# Mutating a minibinder against a Cutaneotrichosporon ABM domain protein

The starting design was a 92-residue helical minibinder that lay with its first helix across the target, an ABM domain-containing protein from Cutaneotrichosporon. Every structure and effect on binding described here was computed, not measured.

Target sequence: MSFYVIASMRAVSAQAADELAVLFTACREHAEKHEPGTLQYQPVRDMQDPLKFKVFEQYAGPEAVAAHTKTDVYRALGRAGKTLFEGGSKGITIERFQAVDAKGKL

Starting binder sequence: GLSPEVRELLGIYIQDFFQRFQIAYGDDPDATELDTFAAAFADFKRKAREKAEAARARHGSSEQIELALAAISALESMPAEDLLEVYKEQLR

Predicted starting complex, target first:
């Protein structure tokens, strides 16, 4: 069963947000082309606060997460985020979810 | 053996920890020390246990809560040094 992730972070400045948008896009494109287990990887911006980002993610299983986190593009985003994210690595929030079952079963 | 559902959830907890550790400490497996890794793993396990137990206390037992507790118990049985080797190999 696939599961979902929402990562949340905030850029330190407009210039940092522009740099992050490039890195987020590279991660999305890599996931689409080369990561069959990364079923969804959609970076988004808040419609009122352009420094606020989320990434909506879906993985086929834990092996897909392992494949995703070892990629050069993910690692590059992680390294850049140390200075580009407000609070650096501590400013990142990661939440994990499973699909709501129509039968109410968890 | 673990049921397929518990095994899958255990894998998710492991990758959750690895991702949080990689974010906090960087992506160089050769720079990762056991003491640092073990302390982070202990903290992760403690928080996971507290959250699941609080959920059971507040809402009562359910299939999902019991699966989570079973996966957490499996996670708690893993020696930190064994898990560190898996982490290092994954990043190489």
């Amino acid at each position: 069963m696939s599961f979902y992730v929402i990562a949340s972070m905030r850029a330190v400045s407009a210039q940092a947000a522009d740099e992050l948008a490039v890195l987020f896009t590279a991660c999305r494109e890599h996931a689409e082309k080369h990561e069959p287990g990364t079923l969804q990887y959609q970076p988004v911006r808040d419609m009122q606060d352009p420094l606020k980002f989320k990434v909506f993610e879906q993985y086929a299983g834990p092996e897909a997460v392992a494949a995703h986190t070892k990629t050069d593009v993910y690692r590059a985003l992680g390294r850049a985020g140390k200075t580009l994210f407000e609070g650096g690595s501590k400013g990142i929030t990661i939440e994990r979810f499973q699909a709501v079952d129509a039968k109410g079963k968890l | 053996g673990l049921s397929p559902e518990v095994r899958e959830l255990l894998g998710i907890y492991i990758q959750d920890f690895f991702q949080r550790f990689q974010i906090a400490y960087g992506d160089d497996p050769d720079a990762t020390e056991l003491d640092t890794f073990a302390a982070a793993f202990a903290d992760f396990k403690r928080k996971a246990r507290e959250k699941a137990e609080a959920a059971r206390a507040r809402h009562g037992s359910s299939e999902q809560i019991e699966l989570a507790l079973a996966a957490i118990s499996a996670l708690e049985s893993m020696p930190a040094e064994d898990l560190l080797e898996v982490y290092k190999e994954q990043l190489r």

Along that helix, binder Glu8, Ile12 and Gln15 gathered around target Pro62, with Ile12 also reaching Phe3. Binder Asp16 formed a salt bridge with target Arg96, Gln19 hydrogen-bonded to target Tyr74 and Arg96, and Ile23 rested against target Ser89. In the following loop, binder Asp27 paired with target Arg75 and Arg79. From later helices, binder Gln64, Gln90 and Leu91 met target Leu106, Ala66 and Arg75, respectively.

## D16A and R20K

The D16A and R20K mutant was predicted to be strongly deleterious relative to the starting design, and could not be placed reliably. Alanine could not keep binder Asp16's salt bridge to target Arg96, while lysine replaced an arginine that had hydrogen-bonded to the target's Ile94 backbone. The binder thus probably lost a favorable charge pair while retaining a positive charge near Arg96.

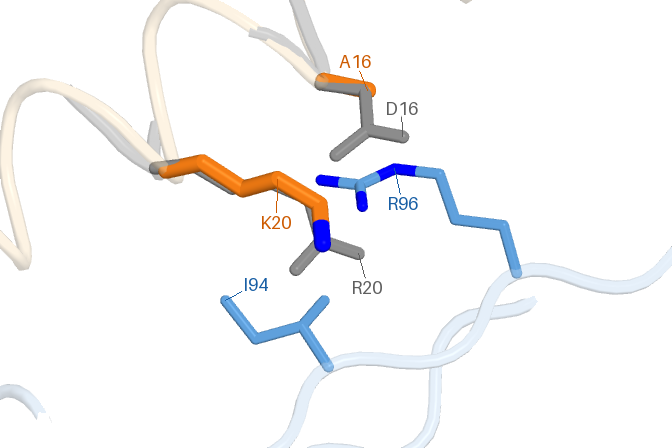
D16A and R20K overlaid on the earlier pose, with old side chains gray, new ones orange and target Ile94 and Arg96 blue. The close-ups each come from a single predicted structure, whose polar contacts are dashed; the discussion ignores those that don't recur across predictions.

## A24L, E63F and L91Q

Together, A24L, E63F and L91Q were expected to hurt binding. Binder Leu24 and Phe63 made fuller contact with target Ser89 and Leu106, respectively, and Gln91 added a hydrogen bond to target Arg75. However, binder Asp27 lost its salt bridge to that arginine, which may have outweighed the gains.

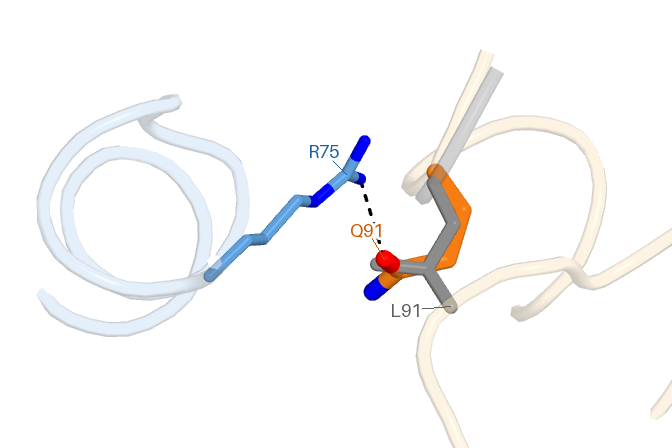
L91Q beside target Arg75.

## I12R, Q15K and Q90E

A large deleterious effect was predicted for I12R, Q15K and Q90E, and no dependable binding mode emerged. The original binder residues had covered a nonpolar patch comprising target Phe3, Pro62, Val65 and Ala66. Charged groups are costly to strip of water, so they plausibly suited this surface poorly.

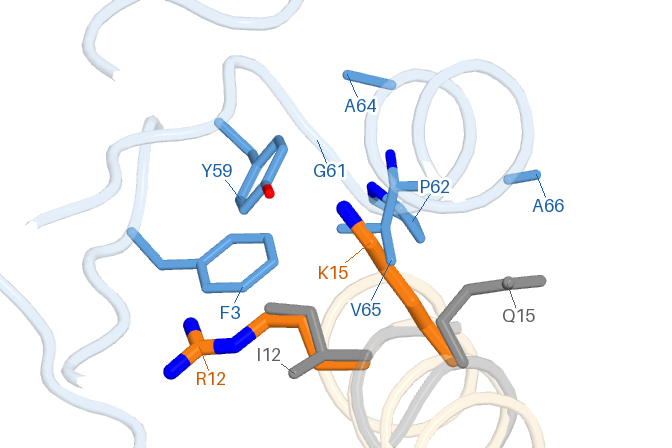
Q15K and I12R overlaid on the earlier pose near target Phe3, Pro62, Val65 and Ala66.

## G26D and Q90Y

G26D with Q90Y was expected to hurt badly, leaving the complex uncertain. Binder Gly26 had only grazed target Lys82, and Gln90 had sat against target Ala66. Aspartate may have restricted a loop that relied on glycine's flexibility, or tyrosine may have been too bulky. The starting design remained the best design so far.

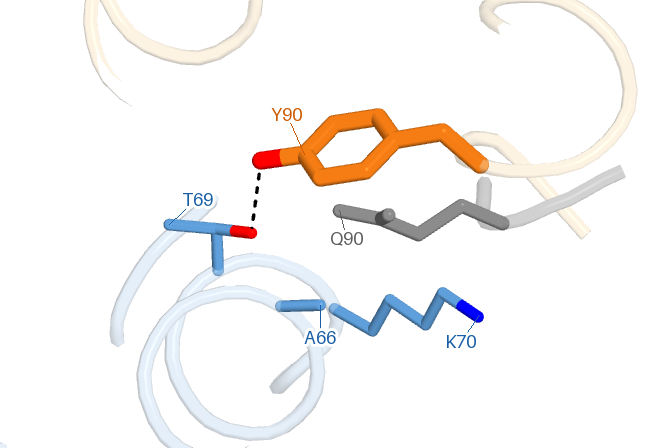
Q90Y near target Ala66, Thr69 and Lys70.

## E8F and A24E

The combination of E8F and A24E was predicted to be beneficial. Where binder Glu8 had met only target Pro62, Phe8 nestled among target Met1, Phe3, Gly61, Pro62 and Leu106, a largely nonpolar setting suited to an aromatic ring. Binder Glu24 turned a glancing contact with target Ser89 into a hydrogen bond, although Gln19 lost its packing against target Thr69.

Either mutation could have supplied the gain, and both were carried forward in the new best design so far. In this model, binder Gln64 hydrogen-bonded to target Gln98 and the Gly104 backbone.

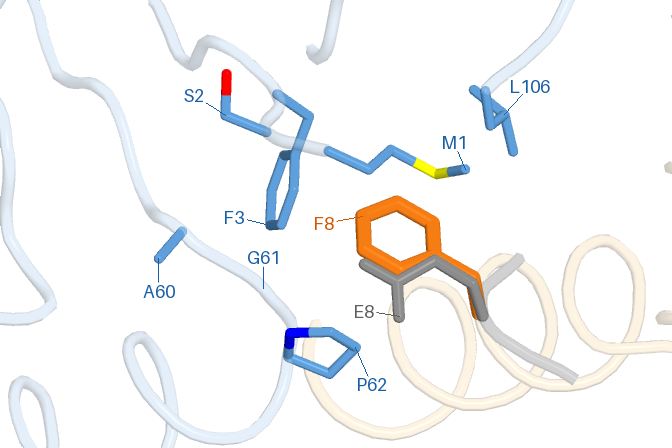
E8F among target Met1, Phe3, Gly61, Pro62 and Leu106.

## E5R and Q64L

Adding E5R and Q64L was expected to hurt considerably. Binder Leu64 could not make glutamine's hydrogen bonds and had no lasting target contact, while position 5 traded a faint touch on target Leu106 for one on Met1. The binder also shifted, and its Leu9 came away from Leu106, so the penalty may have reflected the overall repositioning.

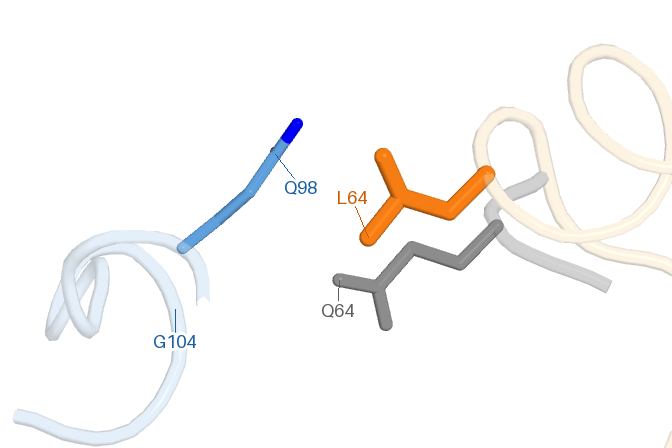
Q64L near target Gln98 and Gly104.

## I23L, A55V and Q64L

The mutant carrying I23L, A55V and Q64L was predicted to be highly deleterious and lacked a credible placement. Binder Ile23 had lain against target Ser89 and Ile92, whereas Ala55 had made no persistent contact. Leucine again removed the hydrogen-bonding side chain at binder position 64, but the reshaped residues at 23 and 55 could also have contributed.

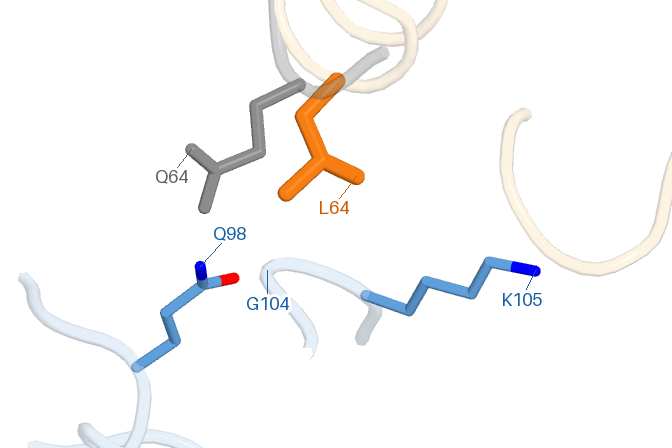
Q64L overlaid on the earlier pose near target Gln98, Gly104 and Lys105.

## E5L, R20M and R92L

E5L, R20M and R92L were expected to hurt greatly, with no trustworthy complex obtained. Binder Glu5 and Arg92 had only brushed target Leu106 and Lys70, respectively. Binder Arg20 had donated a hydrogen bond to the target's Ile94 backbone, which methionine's side chain could not do, making that a plausible cost.

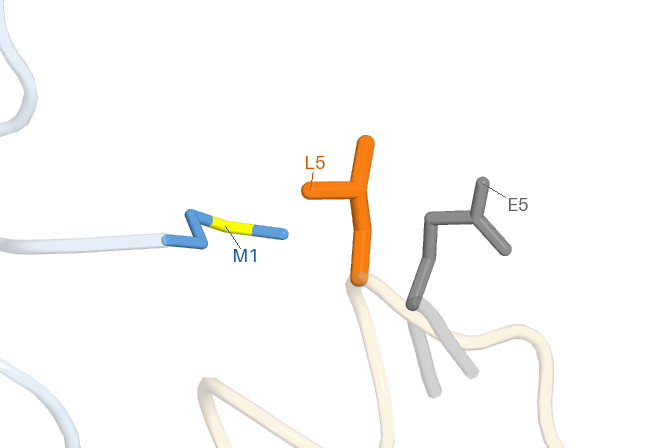
E5L near target Met1.

## E24A and G26A

Restoring alanine through E24A, alongside G26A, was predicted to be strongly deleterious. Binder Ala24 lost the hydrogen bond to target Ser89. Ala26 skimmed target Lys82 much as glycine had, but neighboring binder Asp27 no longer lay against target Arg75. Binder Phe8 was still present, so it did not guarantee a favorable prediction; the lost bond, the altered loop or both may have mattered.

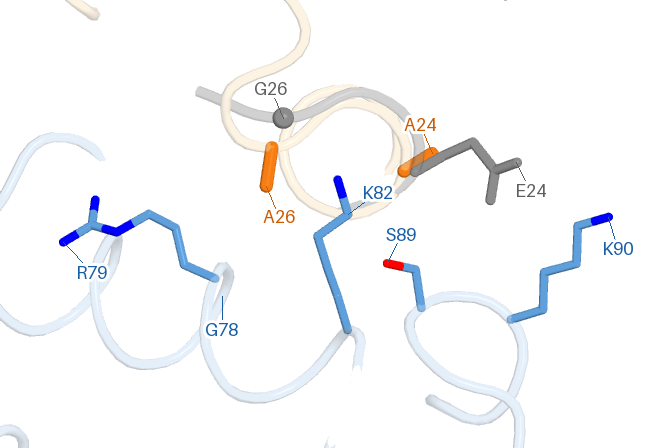
E24A and G26A near target Arg79, Lys82, Ser89 and Lys90.

## D16Y and R92I

For D16Y with R92I, the prediction was severely deleterious and the binder's position unresolved. Tyrosine put a bulky, neutral ring where binder Asp16 had paired with target Arg96. Since binder Arg92 had been peripheral, disruption of that salt bridge seemed the likelier cause, as with D16A.

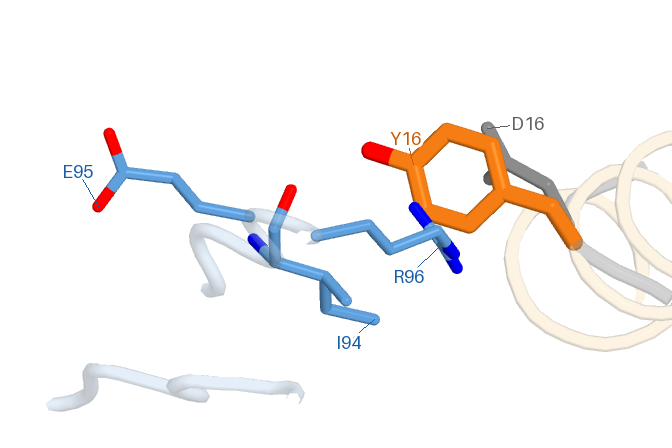
D16Y overlaid on the earlier pose near target Ile94, Glu95 and Arg96.

## I12M and Q90S

I12M and Q90S together were expected to hurt substantially, and the model found no convincing arrangement. Binder Ile12 had leaned on target Phe3, while Gln90 had contacted target Ala66 and hydrogen-bonded to Thr69. Methionine is nonpolar but more flexible than isoleucine, and serine is polar but shorter than glutamine, so shape and reach may have mattered beyond polarity.

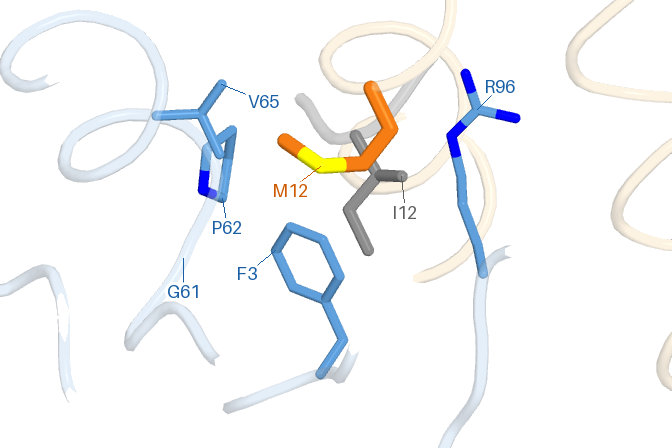
I12M near target Phe3, Pro62, Val65 and Arg96.

## F8E, E24I and A31K

Combining F8E, E24I and A31K was predicted to be very deleterious. Binder Glu8 retained only target Pro62 from the ring's former surroundings, Ile24 could not hydrogen-bond to target Ser89 as glutamate had, and Lys31 stayed clear of the target. New contacts from binder Gln19 and Ile23 apparently did not compensate. Both earlier gains were removed at once, leaving their separate worth unknown.

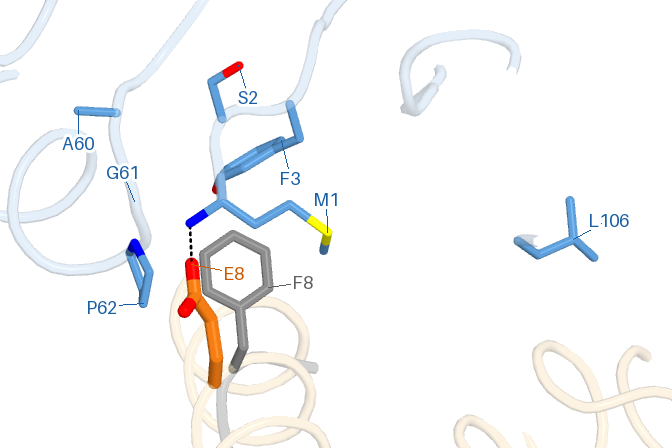
F8E among target Met1, Phe3, Gly61, Pro62 and Leu106.

## E5Y, Y25F and Q64M

The E5Y, Y25F and Q64M mutant was expected to hurt binding markedly and could not be positioned with confidence. Binder Glu5 and Tyr25 had made only marginal contacts. Methionine gave up binder Gln64's hydrogen bonds to target Gln98 and Gly104, the clearest chemical loss, though not an isolated one.

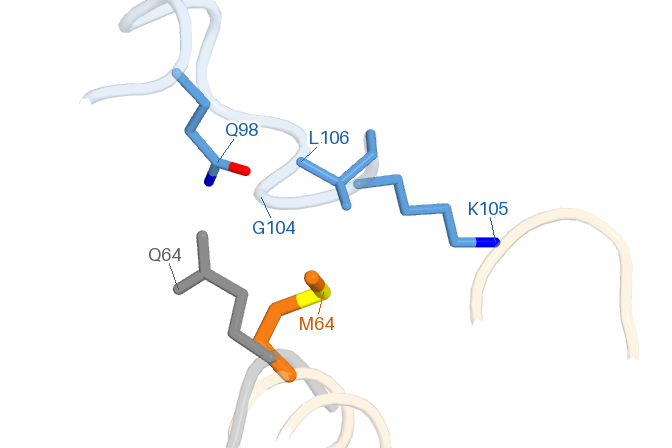
Q64M overlaid on the earlier pose near target Gln98, Gly104 and Leu106.

## D16E, I23Q and Q64N

D16E, I23Q and Q64N were predicted to be heavily deleterious, with the binding mode in doubt. On the binder, Glu16 kept the charge but lengthened the partner of target Arg96, and Asn64 shortened the reach toward target Gln98. Binder Gln23 brought a polar amide to nonpolar target Ile92. Any of these could have spoiled the fit.

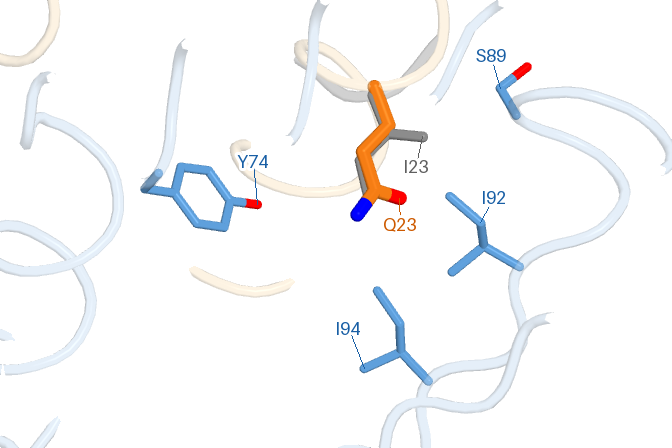
I23Q overlaid on the earlier pose near target Tyr74, Ser89, Ile92 and Ile94.

## Q15F, Y25N and E89N

Q15F, Y25N and E89N were expected to hurt by a wide margin. Binder Phe15 kept glutamine's contacts with target Pro62 and Ala66 but lost Val65, while Asn25 and Asn89 gave up faint contacts. Binder Arg20 switched backbone partners from target Ile94 to Ser89 and Ile92, and binder Phe8 and Leu9 lost target Gly61 and Leu106, respectively. The larger ring may have unsettled the helix's seating.

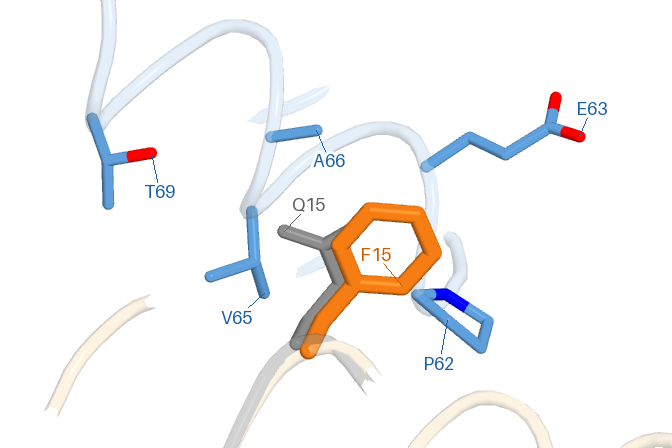
Q15F near target Pro62, Val65, Ala66 and Thr69.

## Q19T, I23L and Q64R

Introducing Q19T, I23L and Q64R was expected to help. Binder Thr19 surrendered glutamine's hydrogen bonds to target Tyr74 and Arg96, making only light contacts. Binder Leu23 stayed against target Ile92 and kept the backbone hydrogen bond to Lys82, while binder Arg64 bonded to target Gln98 and lay along Leu106.

Elsewhere, binder Leu91 gained contact with target Lys70. Binder Arg20 moved its hydrogen bonds to the target's Ser89 and Ile92 backbones and no longer sat close to Arg96. Relief of that repulsion may have contributed, although the same switch of partners had not rescued the previous mutant. All three mutations were carried forward in the new best design so far, with none individually credited.

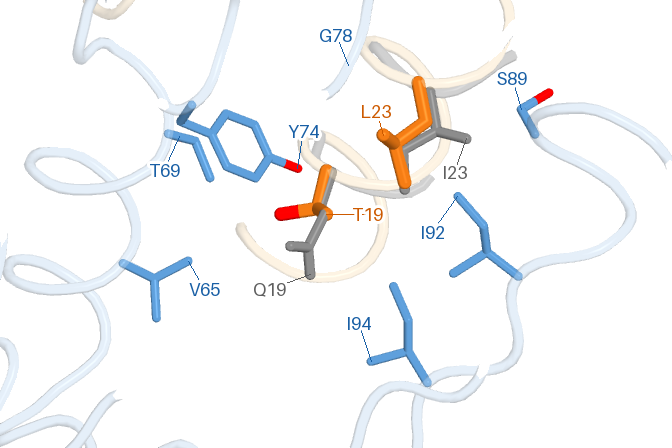
I23L and Q19T near target Val65, Thr69, Tyr74, Ile92 and Ile94.

## E5R, T32V and R64L

The net effect of E5R, T32V and R64L was predicted to be neutral, and the best design so far was retained. Binder Leu64 lost the hydrogen bond to target Gln98 and most contact with Leu106, but binder Arg5 now rested against Leu106, perhaps compensating. Binder Val32 remained off the interface. Arg5 and Leu64 had fared much worse together earlier, suggesting that their effect depended on the surrounding sequence.

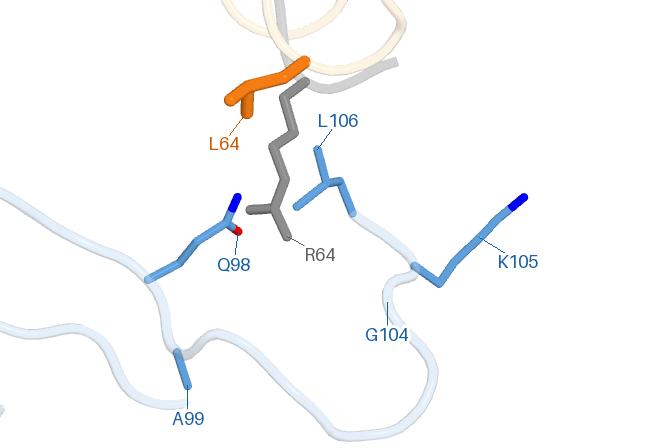
R64L near target Gln98, Gly104 and Leu106.

## The resulting design

The best design overall carried E8F, Q19T, I23L, A24E and Q64R. Its interface was confidently modelled, and it was predicted to bind far better than the starting design.

Final binder sequence: GLSPEVRFLLGIYIQDFFTRFQLEYGDDPDATELDTFAAAFADFKRKAREKAEAARARHGSSERIELALAAISALESMPAEDLLEVYKEQLR

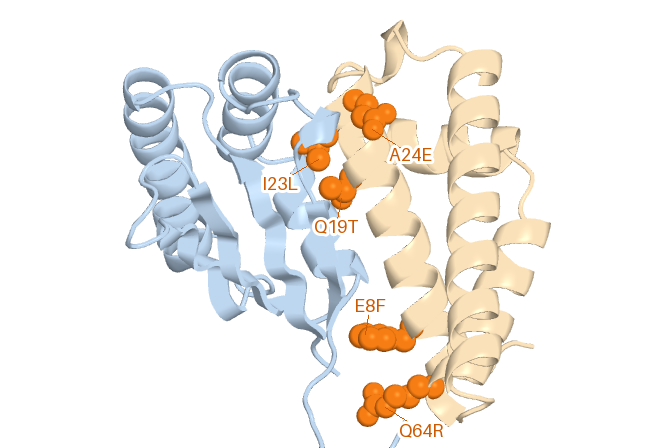
The final complex, with the target pale blue, the binder pale orange and side chains that differ from the start as orange spheres.

## What the predictions favored

The binder's first helix carried most of the interface. Against the nonpolar patch around target Phe3 and Pro62, the predictions favored an aromatic ring at binder position 8, isoleucine at 12 and glutamine at 15. Further along, they favored Asp16 opposite target Arg96, Arg20 donating hydrogen bonds to the target backbone, and an aliphatic residue at 23 against target Ile92. Acidic binder residues complemented the basic surface beyond: in the final model, Glu24 paired with target Lys90 and Asp27 with Arg79.

Binder Gln90 and Leu91 supported the interface at target Ala66, Lys70 and Arg75. Arginine at binder position 64 offered both hydrogen bonding and packing, but was replaceable in one context, and glutamine's hydrogen bonds at 19 were not essential.

The predictions disfavored mutants that put charges on the nonpolar patch, added bulk at binder position 15, or replaced binder Asp16, Arg20, Gly26 or Gln90, even conservatively. Because every mutant combined several mutations, these preferences remained inferences about individual positions.